# Designing a Minibinder for Immunity Protein 8

A phenylalanine presents its ring from a strand of Immunity protein 8, a protein from Eubacteriales. Around it, the binding site offers more nonpolar side chains, a loop with hydrogen-bonding groups and several acidic residues.

Target sequence: MEDIFYLSTKKINVKDINKIAEKVNVKSTFIPKTLDVLEIEYCDGITASWFNMSLCEFQEPEDEKFLNDNKIEAVFCISHHPRNLKIIMPHIKNVLKEYGGWIGNDNEKFQPWFNLENIESFEYQI

Starting minibinder, 68 residues: SNTPEEERLFQEAKGRMEAVAARAHAEGVSADDLDIALGKIIADHKAKNGNTRDARELMLLHIRLVRQ

A model of the two together, with the target as the first chain:
């Protein structure tokens, strides 16, 4: 499993991400009753989890300051198998189209960042 | 990367979740009631272990156990 991050300046929740998943005709979605996570089956056996991360749960002060300085209001951790990312990309692109923001990595300050305009650079690597 | 204490807490929470789910399945407990019970275990774990990767792994387990 690998983690990538979706960051947005918009206040959005798992239901907002789910609504976009419906537009790309995913096979099924599931939001547990007591967890802030969206589980998606994109097609047979191809799943990913979108964890809505509380901004105050970031352990490093530098990360919290970075998020605040950039006016980030939502962070989702997308947990996926590396080979599945190409299948997930249409959903990601539609989320970027609707709510703006960036795809980031599991690195310091989530670098490198890719927005809708340069997301092809990210896709080329997968 | 977990410290030894974080690893112990993670394995403890995982074991509790698996045991609760096994009993719930055997007794015919509803998916909604199981969801609530497992969510409480995860909430208690998060109060003791700040490792967000561990919390996400337990949430993945929660989803798998509820959907069995």
């Amino acid at each position: 499993m690998e983690d990538i991050f979706y960051l947005s300046t918009k206040k959005i929740n798992v239901k907002d991400i789910n609504k976009i998943a419906e537009k790309v005709n995913v096979k099924s979605t599931f939001i547990p009753k007591t967890l802030d996570v969206l589980e998606i089956e994109y097609c047979d056996g191809i799943t990913a989890s979108w964890f809505n991360m509380s901004l105050c749960e970031f352990q490093e002060p530098e990360d919290e300051k970075f998020l605040n300085d950039n006016k980030i209001e939502a962070v989702f951790c997308i947990s996926h198998h590396p080979r599945n990312l190409k299948i997930i990309m249409p959903h990601i692109k539609n989320v970027l189209k609707e709510y703006g923001g960036w795809i980031g990595n599991d690195n310091e300050k989530f670098q490198p960042w890719f927005n809708l305009e340069n997301i092809e650079s990210f896709e080329y690597q997968i | 990367s977990n410290t030894p204490e974080e690893e112990r807490l993670f394995q403890e929470a995982k074991g509790r979740m698996e045991a609760v789910a096994a009993r719930a399945h055997a007794e015919g407990v509803s998916a909604d009631d199981l969801d609530i019970a497992l969510g409480k275990i995860i909430a208690d774990h998060k109060a003791k272990n700040g490792n967000t990767r561990d919390a996400r792994e337990l949430m993945l387990l929660h989803i798998r156990l509820v959907r069995q």

That ring is the target's F51, and the binder's third helix lies across it, while the second helix meets the target loop from P32 to L35. All structures and binding effects here are computed, and none has been tested by experiment. We compare each mutant with the baseline, the best design so far, and mutations always refer to the binder.

## H62L/R67K

In the binder's third helix, H62 rests against target L35 and R67 against target F30. What happens when they become leucine and lysine?

Prediction: This mutant is expected to be a stronger binder, and it becomes the baseline. L62 reaches target P32 as well as L35, while K67 keeps the F30 contact and adds a salt bridge to target E39. Better nonpolar packing, the new charge pair or both could be responsible.

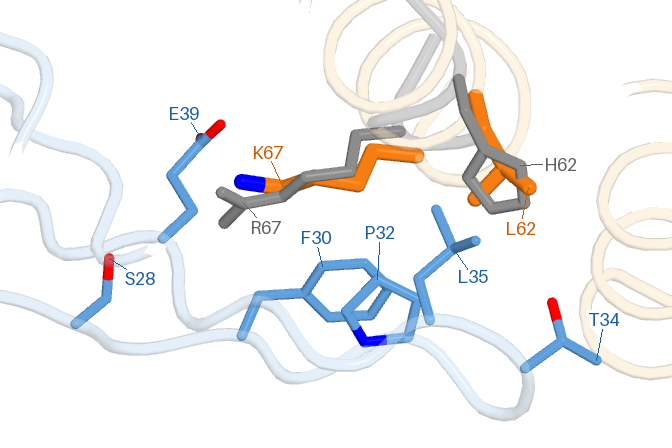
H62L/R67K, with old side chains in gray, new ones in orange and target residues, including F30, P32, L35 and E39, in blue. Dashes in these pictures mark polar contacts in a single prediction; a bond that most other predictions lack is treated as absent in the text.

## D35E/N49S

Binder D35 sits against target P32 and K33 and hydrogen-bonds to K33 and T34, whereas binder N49, in a loop, has no steady target contact. What do a longer acid and a serine do here?

Prediction: We expect a weaker binder, so the baseline stays. E35 still engages the loop, but its own backbone no longer bonds to target T34, and binder I42 and K67 lose their links to target L35 and E39. The extra length may displace the binder.

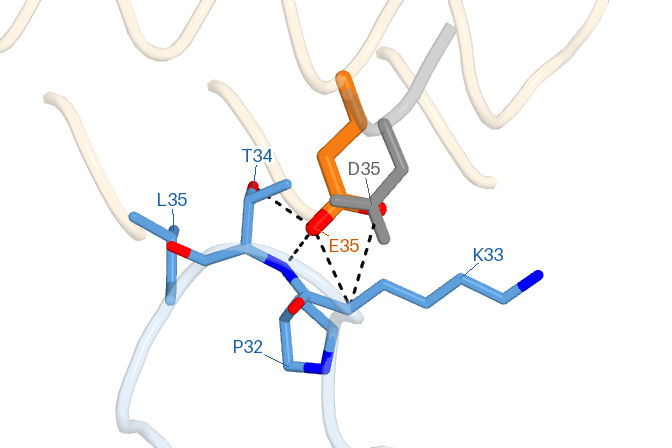
D35E beside target P32, K33, T34 and L35.

## K40P/A55R

Neither K40 in the binder's second helix nor A55 in its third touches the target steadily. How do proline and arginine fare in their places?

Prediction: A stronger binder is expected, and both mutations carry forward. R55 forms a salt bridge with target E57, and binder M59 and V66 gain contacts with target V37 and F30. The charge pair is a plausible cause, but proline can bend a helix, and the two effects are not separated.

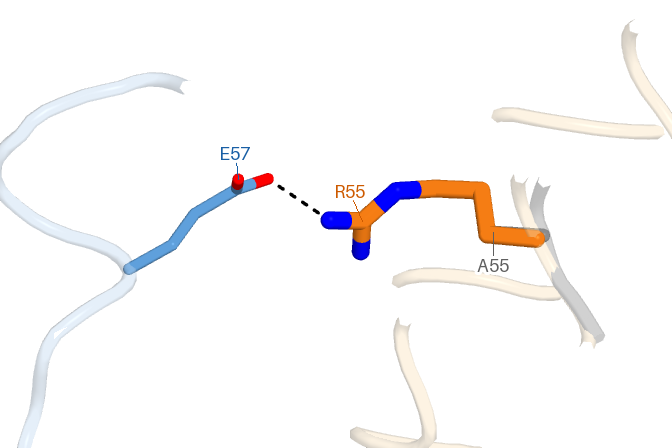
A55R with target E57.

## D32S/R56Y

Binder D32, in the second helix, pairs with target K33. Binder R56, in the third, pairs with target D3 and lies along F51 and C77. What follows from serine and tyrosine?

Prediction: The result is expected to be a much weaker binder and is set aside. S32 still touches target K33, and Y56 target F51 and C77, but both salt bridges vanish, as does the one between binder R53 and target D106. Packing alone probably cannot replace these charge pairs.

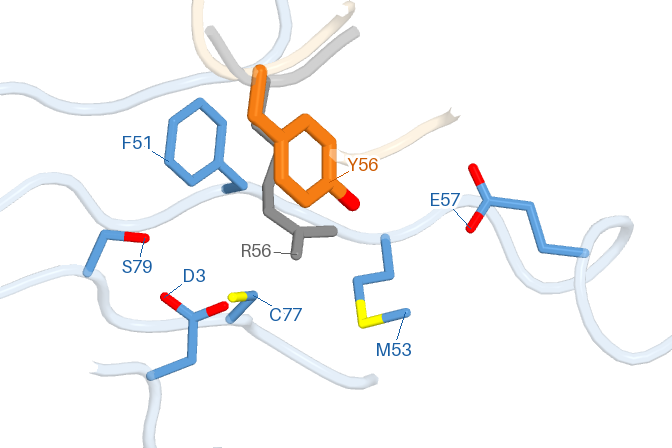
R56Y among target residues including D3, F51 and C77.

## M59Q/K67R

From the third helix, binder M59 touches target L35, V37 and F51, while binder K67 meets target F30 and pairs with E39. Do glutamine and arginine shift the balance?

Prediction: This is expected to be about as strong a binder as the baseline, which stays. Q59 keeps methionine's contacts, perhaps because it is similar in length. R67 keeps target F30 but loses the E39 salt bridge, suggesting that this bridge is dispensable here.

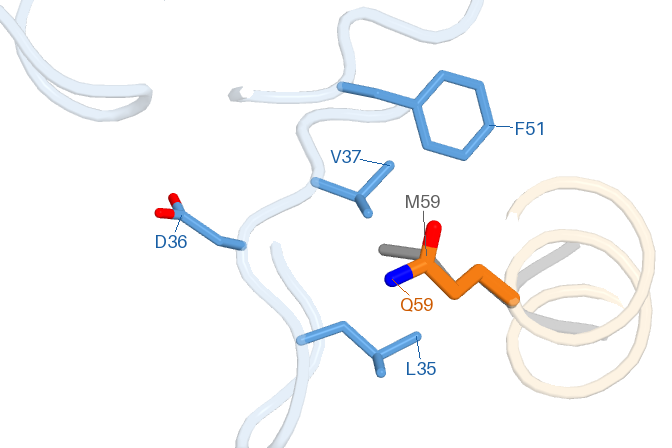
M59Q with target L35, D36, V37 and F51.

## K46L/I63L

Binder K46, in the second helix, forms a salt bridge with target E57. Binder I63, in the third, nestles among target F30, P32, V37 and E39. What if both become leucine?

Prediction: A far weaker binder is expected, and neither mutation is kept. The mutant cannot be placed reliably on the target, so no contacts explain the loss. Removing a charge could matter, as could moving the side-chain branch at position 63.

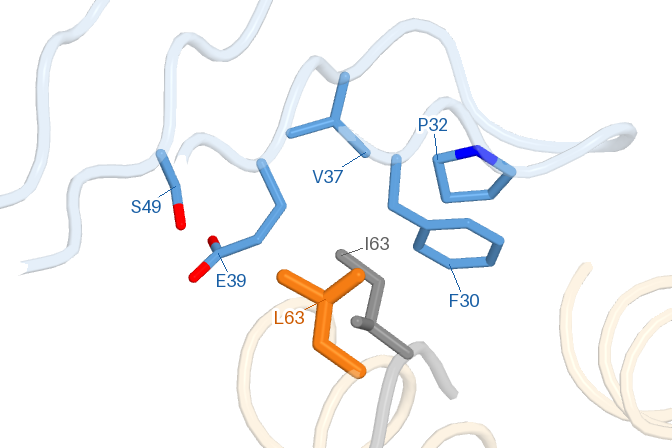
I63L with target F30, P32, V37, E39 and S49.

## R55Y/I63V

Binder R55 also pairs with target E57. Suppose it becomes tyrosine while binder I63, among target F30, P32, V37 and E39, becomes valine. Which way does binding move?

Prediction: We expect a much weaker binder and keep the baseline. Y55 only grazes target E57, V63 no longer reaches target P32 or V37, and binder M59 loses V37 too. The missing salt bridge and looser packing may both contribute.

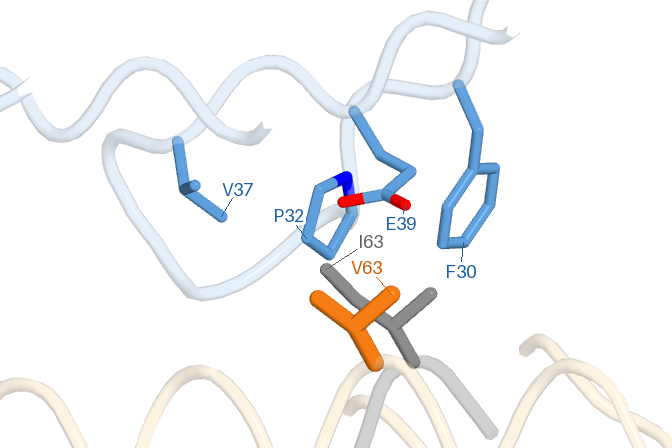
I63V amid target F30, P32, V37 and E39.

## D32W/R55Y

Binder D32 and R55 make salt bridges to target K33 and E57, respectively. How does the interface respond to aromatic rings at both positions?

Prediction: The pair is expected to give a much weaker binder and is dropped. No dependable bound arrangement emerges. Lost charge pairing would fit the earlier mutants at these positions, though added bulk is another possibility.

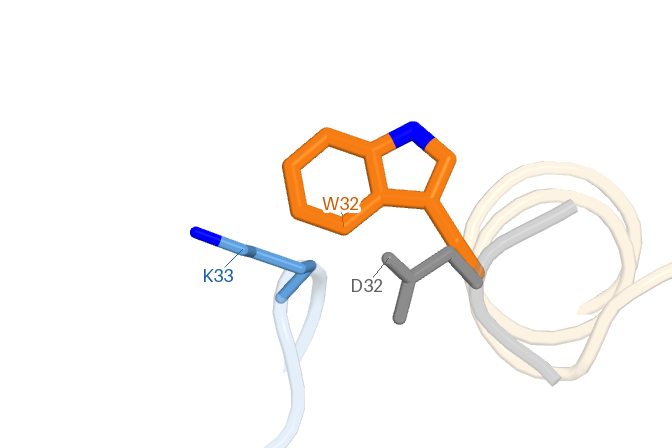
D32W next to target K33.

## D35Q/K67R

Binder D35 hydrogen-bonds to target K33 and T34, and binder K67 contacts target F30 and E39. What comes of a neutral amide at 35 with arginine at 67?

Prediction: This mutant is expected to be a far weaker binder, leaving the baseline in place. Q35 bonds to the backbone of target K33 but no longer to T34. R67 loses the bridge to target E39, and binder V66 leaves target F30. Since K67R is tolerated alongside M59Q, suspicion falls mainly on D35Q.

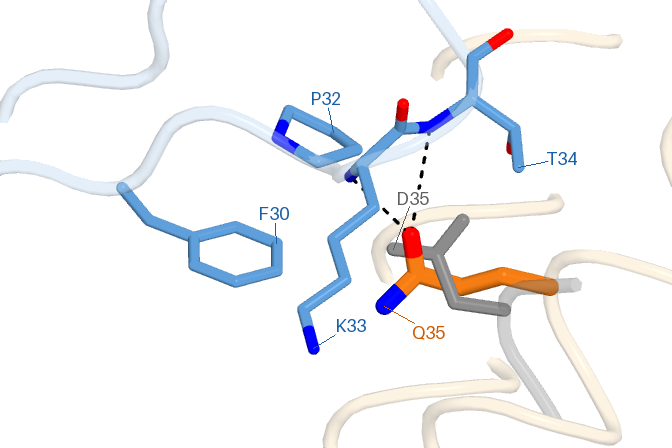
D35Q with target F30, P32, K33 and T34.

## I42Y

Binder I42, in the second helix, leans on target L35. What would a tyrosine do there?

Prediction: An equally strong binder, roughly, is expected, so I42 stays. Y42 touches the same leucine, and binder I36 picks up target K33. The position seems to have room for a ring without profiting from it.

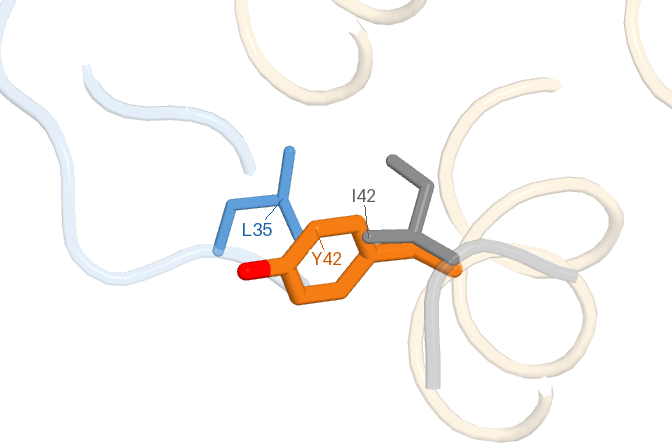
I42Y beside target L35.

## G39A

Binder G39, also in the second helix, just brushes target T34. Does adding a methyl group matter?

Prediction: We expect a binder of similar strength and retain glycine. A39 settles against target T34, and binder D35 and I36 add packing with target T34 and K33. These contacts apparently contribute too little to change the outcome.

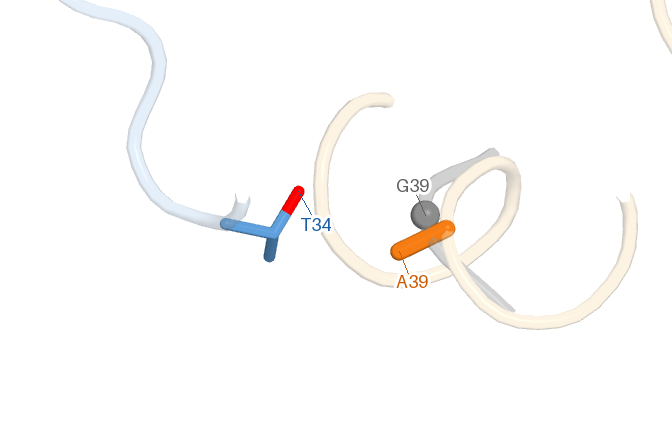
G39A next to target T34.

## L60R

Binder L60, in the third helix, lies against target F51. How does a long, charged arginine compare?

Prediction: Arginine is expected to make a weaker binder and is not kept. R60 still touches target F51 and adds a hydrogen bond to target S79. That bond may not repay the cost of drawing a charged group out of water.

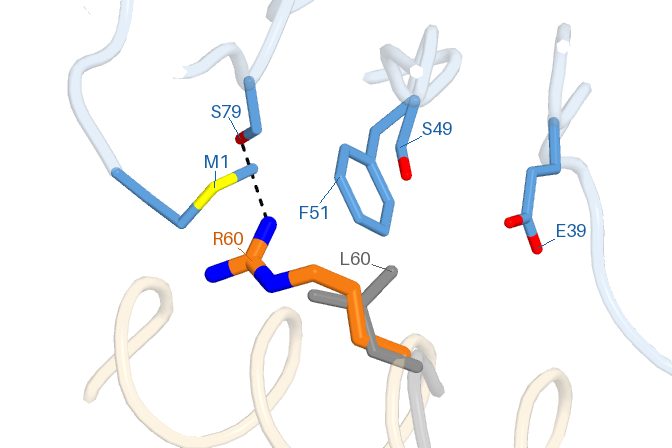
L60R near target residues including S49, F51 and S79.

## L60W

Now take the same binder leucine, still against target F51. What about tryptophan?

Prediction: Again a weaker binder is expected, and leucine remains. W60 touches target F51 and S79 and hydrogen-bonds to S49, but binder M59 and I63 both lose target V37. With both larger replacements faring worse despite new hydrogen bonds, a compact nonpolar side chain probably fits best.

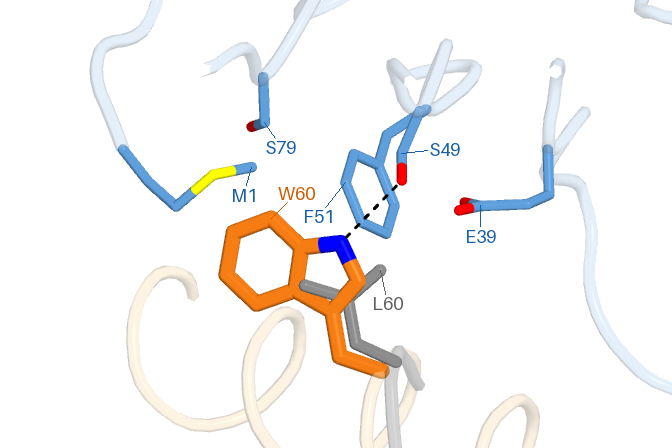
L60W with target residues including S49, F51 and S79.

## I36Y

In the baseline, I36 of the binder's second helix makes only glancing contact with target T34. What does tyrosine change?

Prediction: The mutant is expected to be a stronger binder and becomes the new baseline. Y36 lies against both target K33 and T34. This lone mutation can take the credit, probably because its ring covers loop surface that isoleucine reaches only inconsistently.

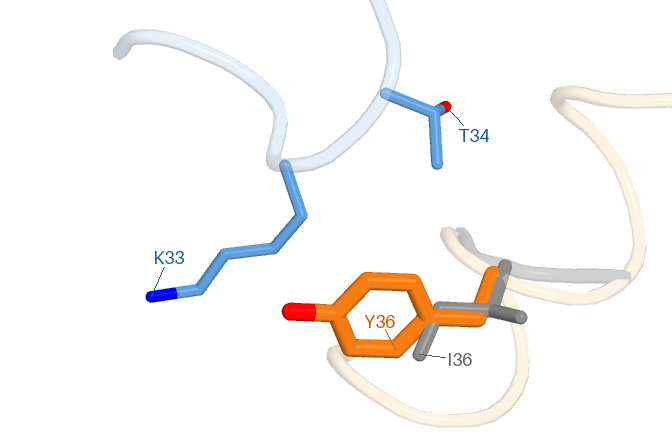
I36Y alongside target K33 and T34.

## R56V

Binder R56 bridges to target D3 and runs along target F51 and C77. What happens with a short, nonpolar valine?

Prediction: We expect a much weaker binder, so arginine stays. V56 retains target F51 but loses D3 and C77. Here position 56 is tested alone, and the result suggests that arginine's combination of reach and charge matters, in keeping with D32S/R56Y.

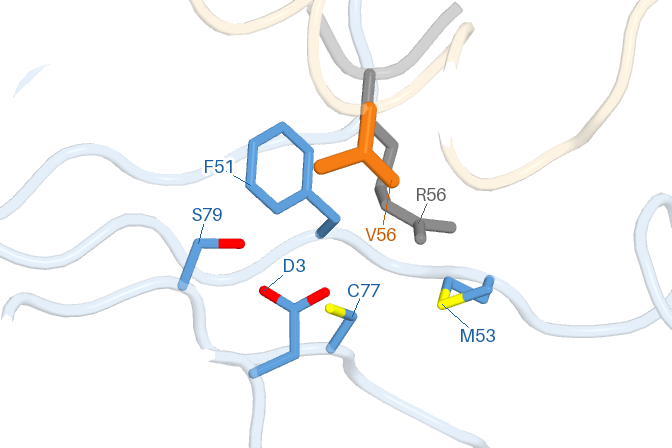
R56V among target residues including D3, F51 and C77.

## D32F/D35G

Binder D32 touches target K33, while binder D35 hydrogen-bonds to target K33 and T34. Where do phenylalanine and glycine take us?

Prediction: A far weaker binder is expected, and the baseline holds. The modeled complex is too uncertain for its contacts to be read. Glycine lacks aspartate's hydrogen-bonding side chain and can loosen a helix, but the phenylalanine may share the blame.

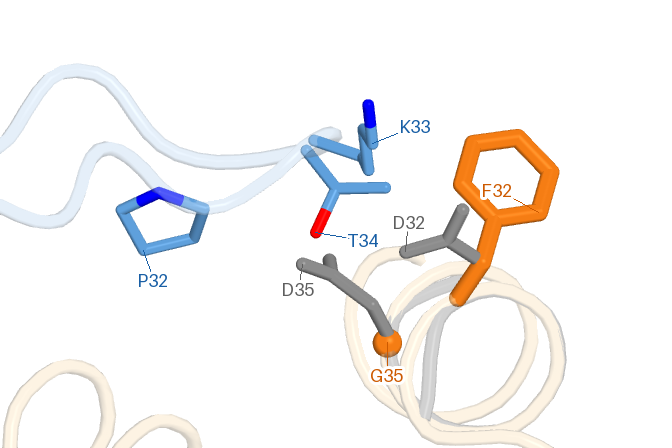
D32F/D35G laid onto the baseline's pose, with target P32, K33 and T34.

## T52Y/I63Y

In the third helix, binder T52 skims target E57, and binder I63 sits among target F30, P32, V37 and E39. What is the effect of tyrosine at each?

Prediction: This is expected to be a much weaker binder and is discarded. It settles into no trustworthy position on the target. A ring may be too large for the space at 63, although an effect of T52Y cannot be excluded.

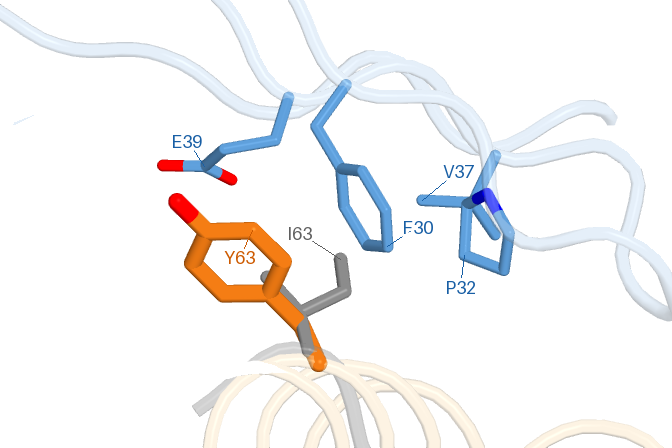
I63Y with target F30, P32, V37 and E39.

## K46H/L62R

Binder K46 pairs with target E57, and binder L62 touches target P32 and L35. How do histidine and arginine serve in these roles?

Prediction: Together they are expected to yield a far weaker binder, and neither is adopted. With no reliable placement, we can only reason from chemistry. Histidine is shorter than lysine and mostly neutral, while arginine would bring charge to a nonpolar patch.

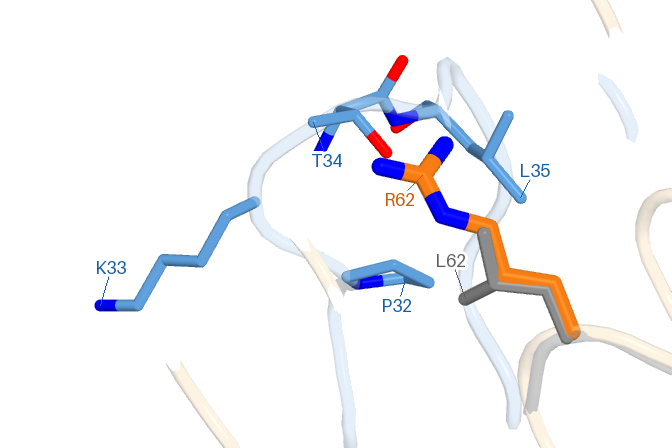
L62R laid onto the baseline's pose, with target P32, K33, T34 and L35.

## What does this target want from a binder?

The best design carries I36Y/K40P/A55R/H62L/R67K. It is expected to be a much stronger binder than the starting design, and its interface is modeled with confidence.

Final sequence: SNTPEEERLFQEAKGRMEAVAARAHAEGVSADDLDYALGPIIADHKAKNGNTRDRRELMLLLIRLVKQ

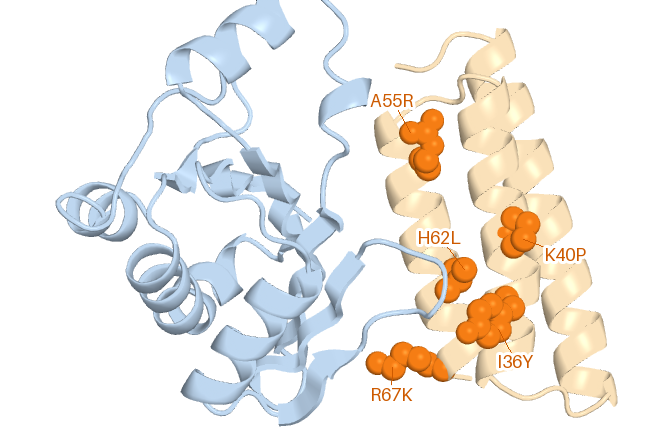
The whole final complex, with the target in pale blue, the binder in pale orange and side chains that differ from the start as orange spheres.

The predictions favor a nonpolar face on the binder's third helix, where M59, L60, L62, I63 and V66 cover target F30, P32, L35, V37 and F51. Leucine is preferred to arginine or tryptophan at 60. Isoleucine is the safest choice at 63: leucine, valine and tyrosine all accompany large predicted losses, though always with a second mutation.

Along the target loop, they favor the binder's short, hydrogen-bonding D35 and an aromatic ring at 36 against target K33 and T34. Binder D32 also seems worth keeping, although it is never changed alone.

Toward the target's acids, they favor long, positive side chains. Binder R56, paired with target D3, has the clearest support. Binder K46 and R55 pair with target E57, and binder R53 with target D106. The bridge from binder K67 to target E39 appears less critical, and binder positions 39, 42 and 59 show some latitude.

The predictions argue against giving up the other charge pairs for uncharged side chains, lengthening or removing the acid at 35, and crowding the nonpolar face with bulk or charge, even when doing so adds a hydrogen bond.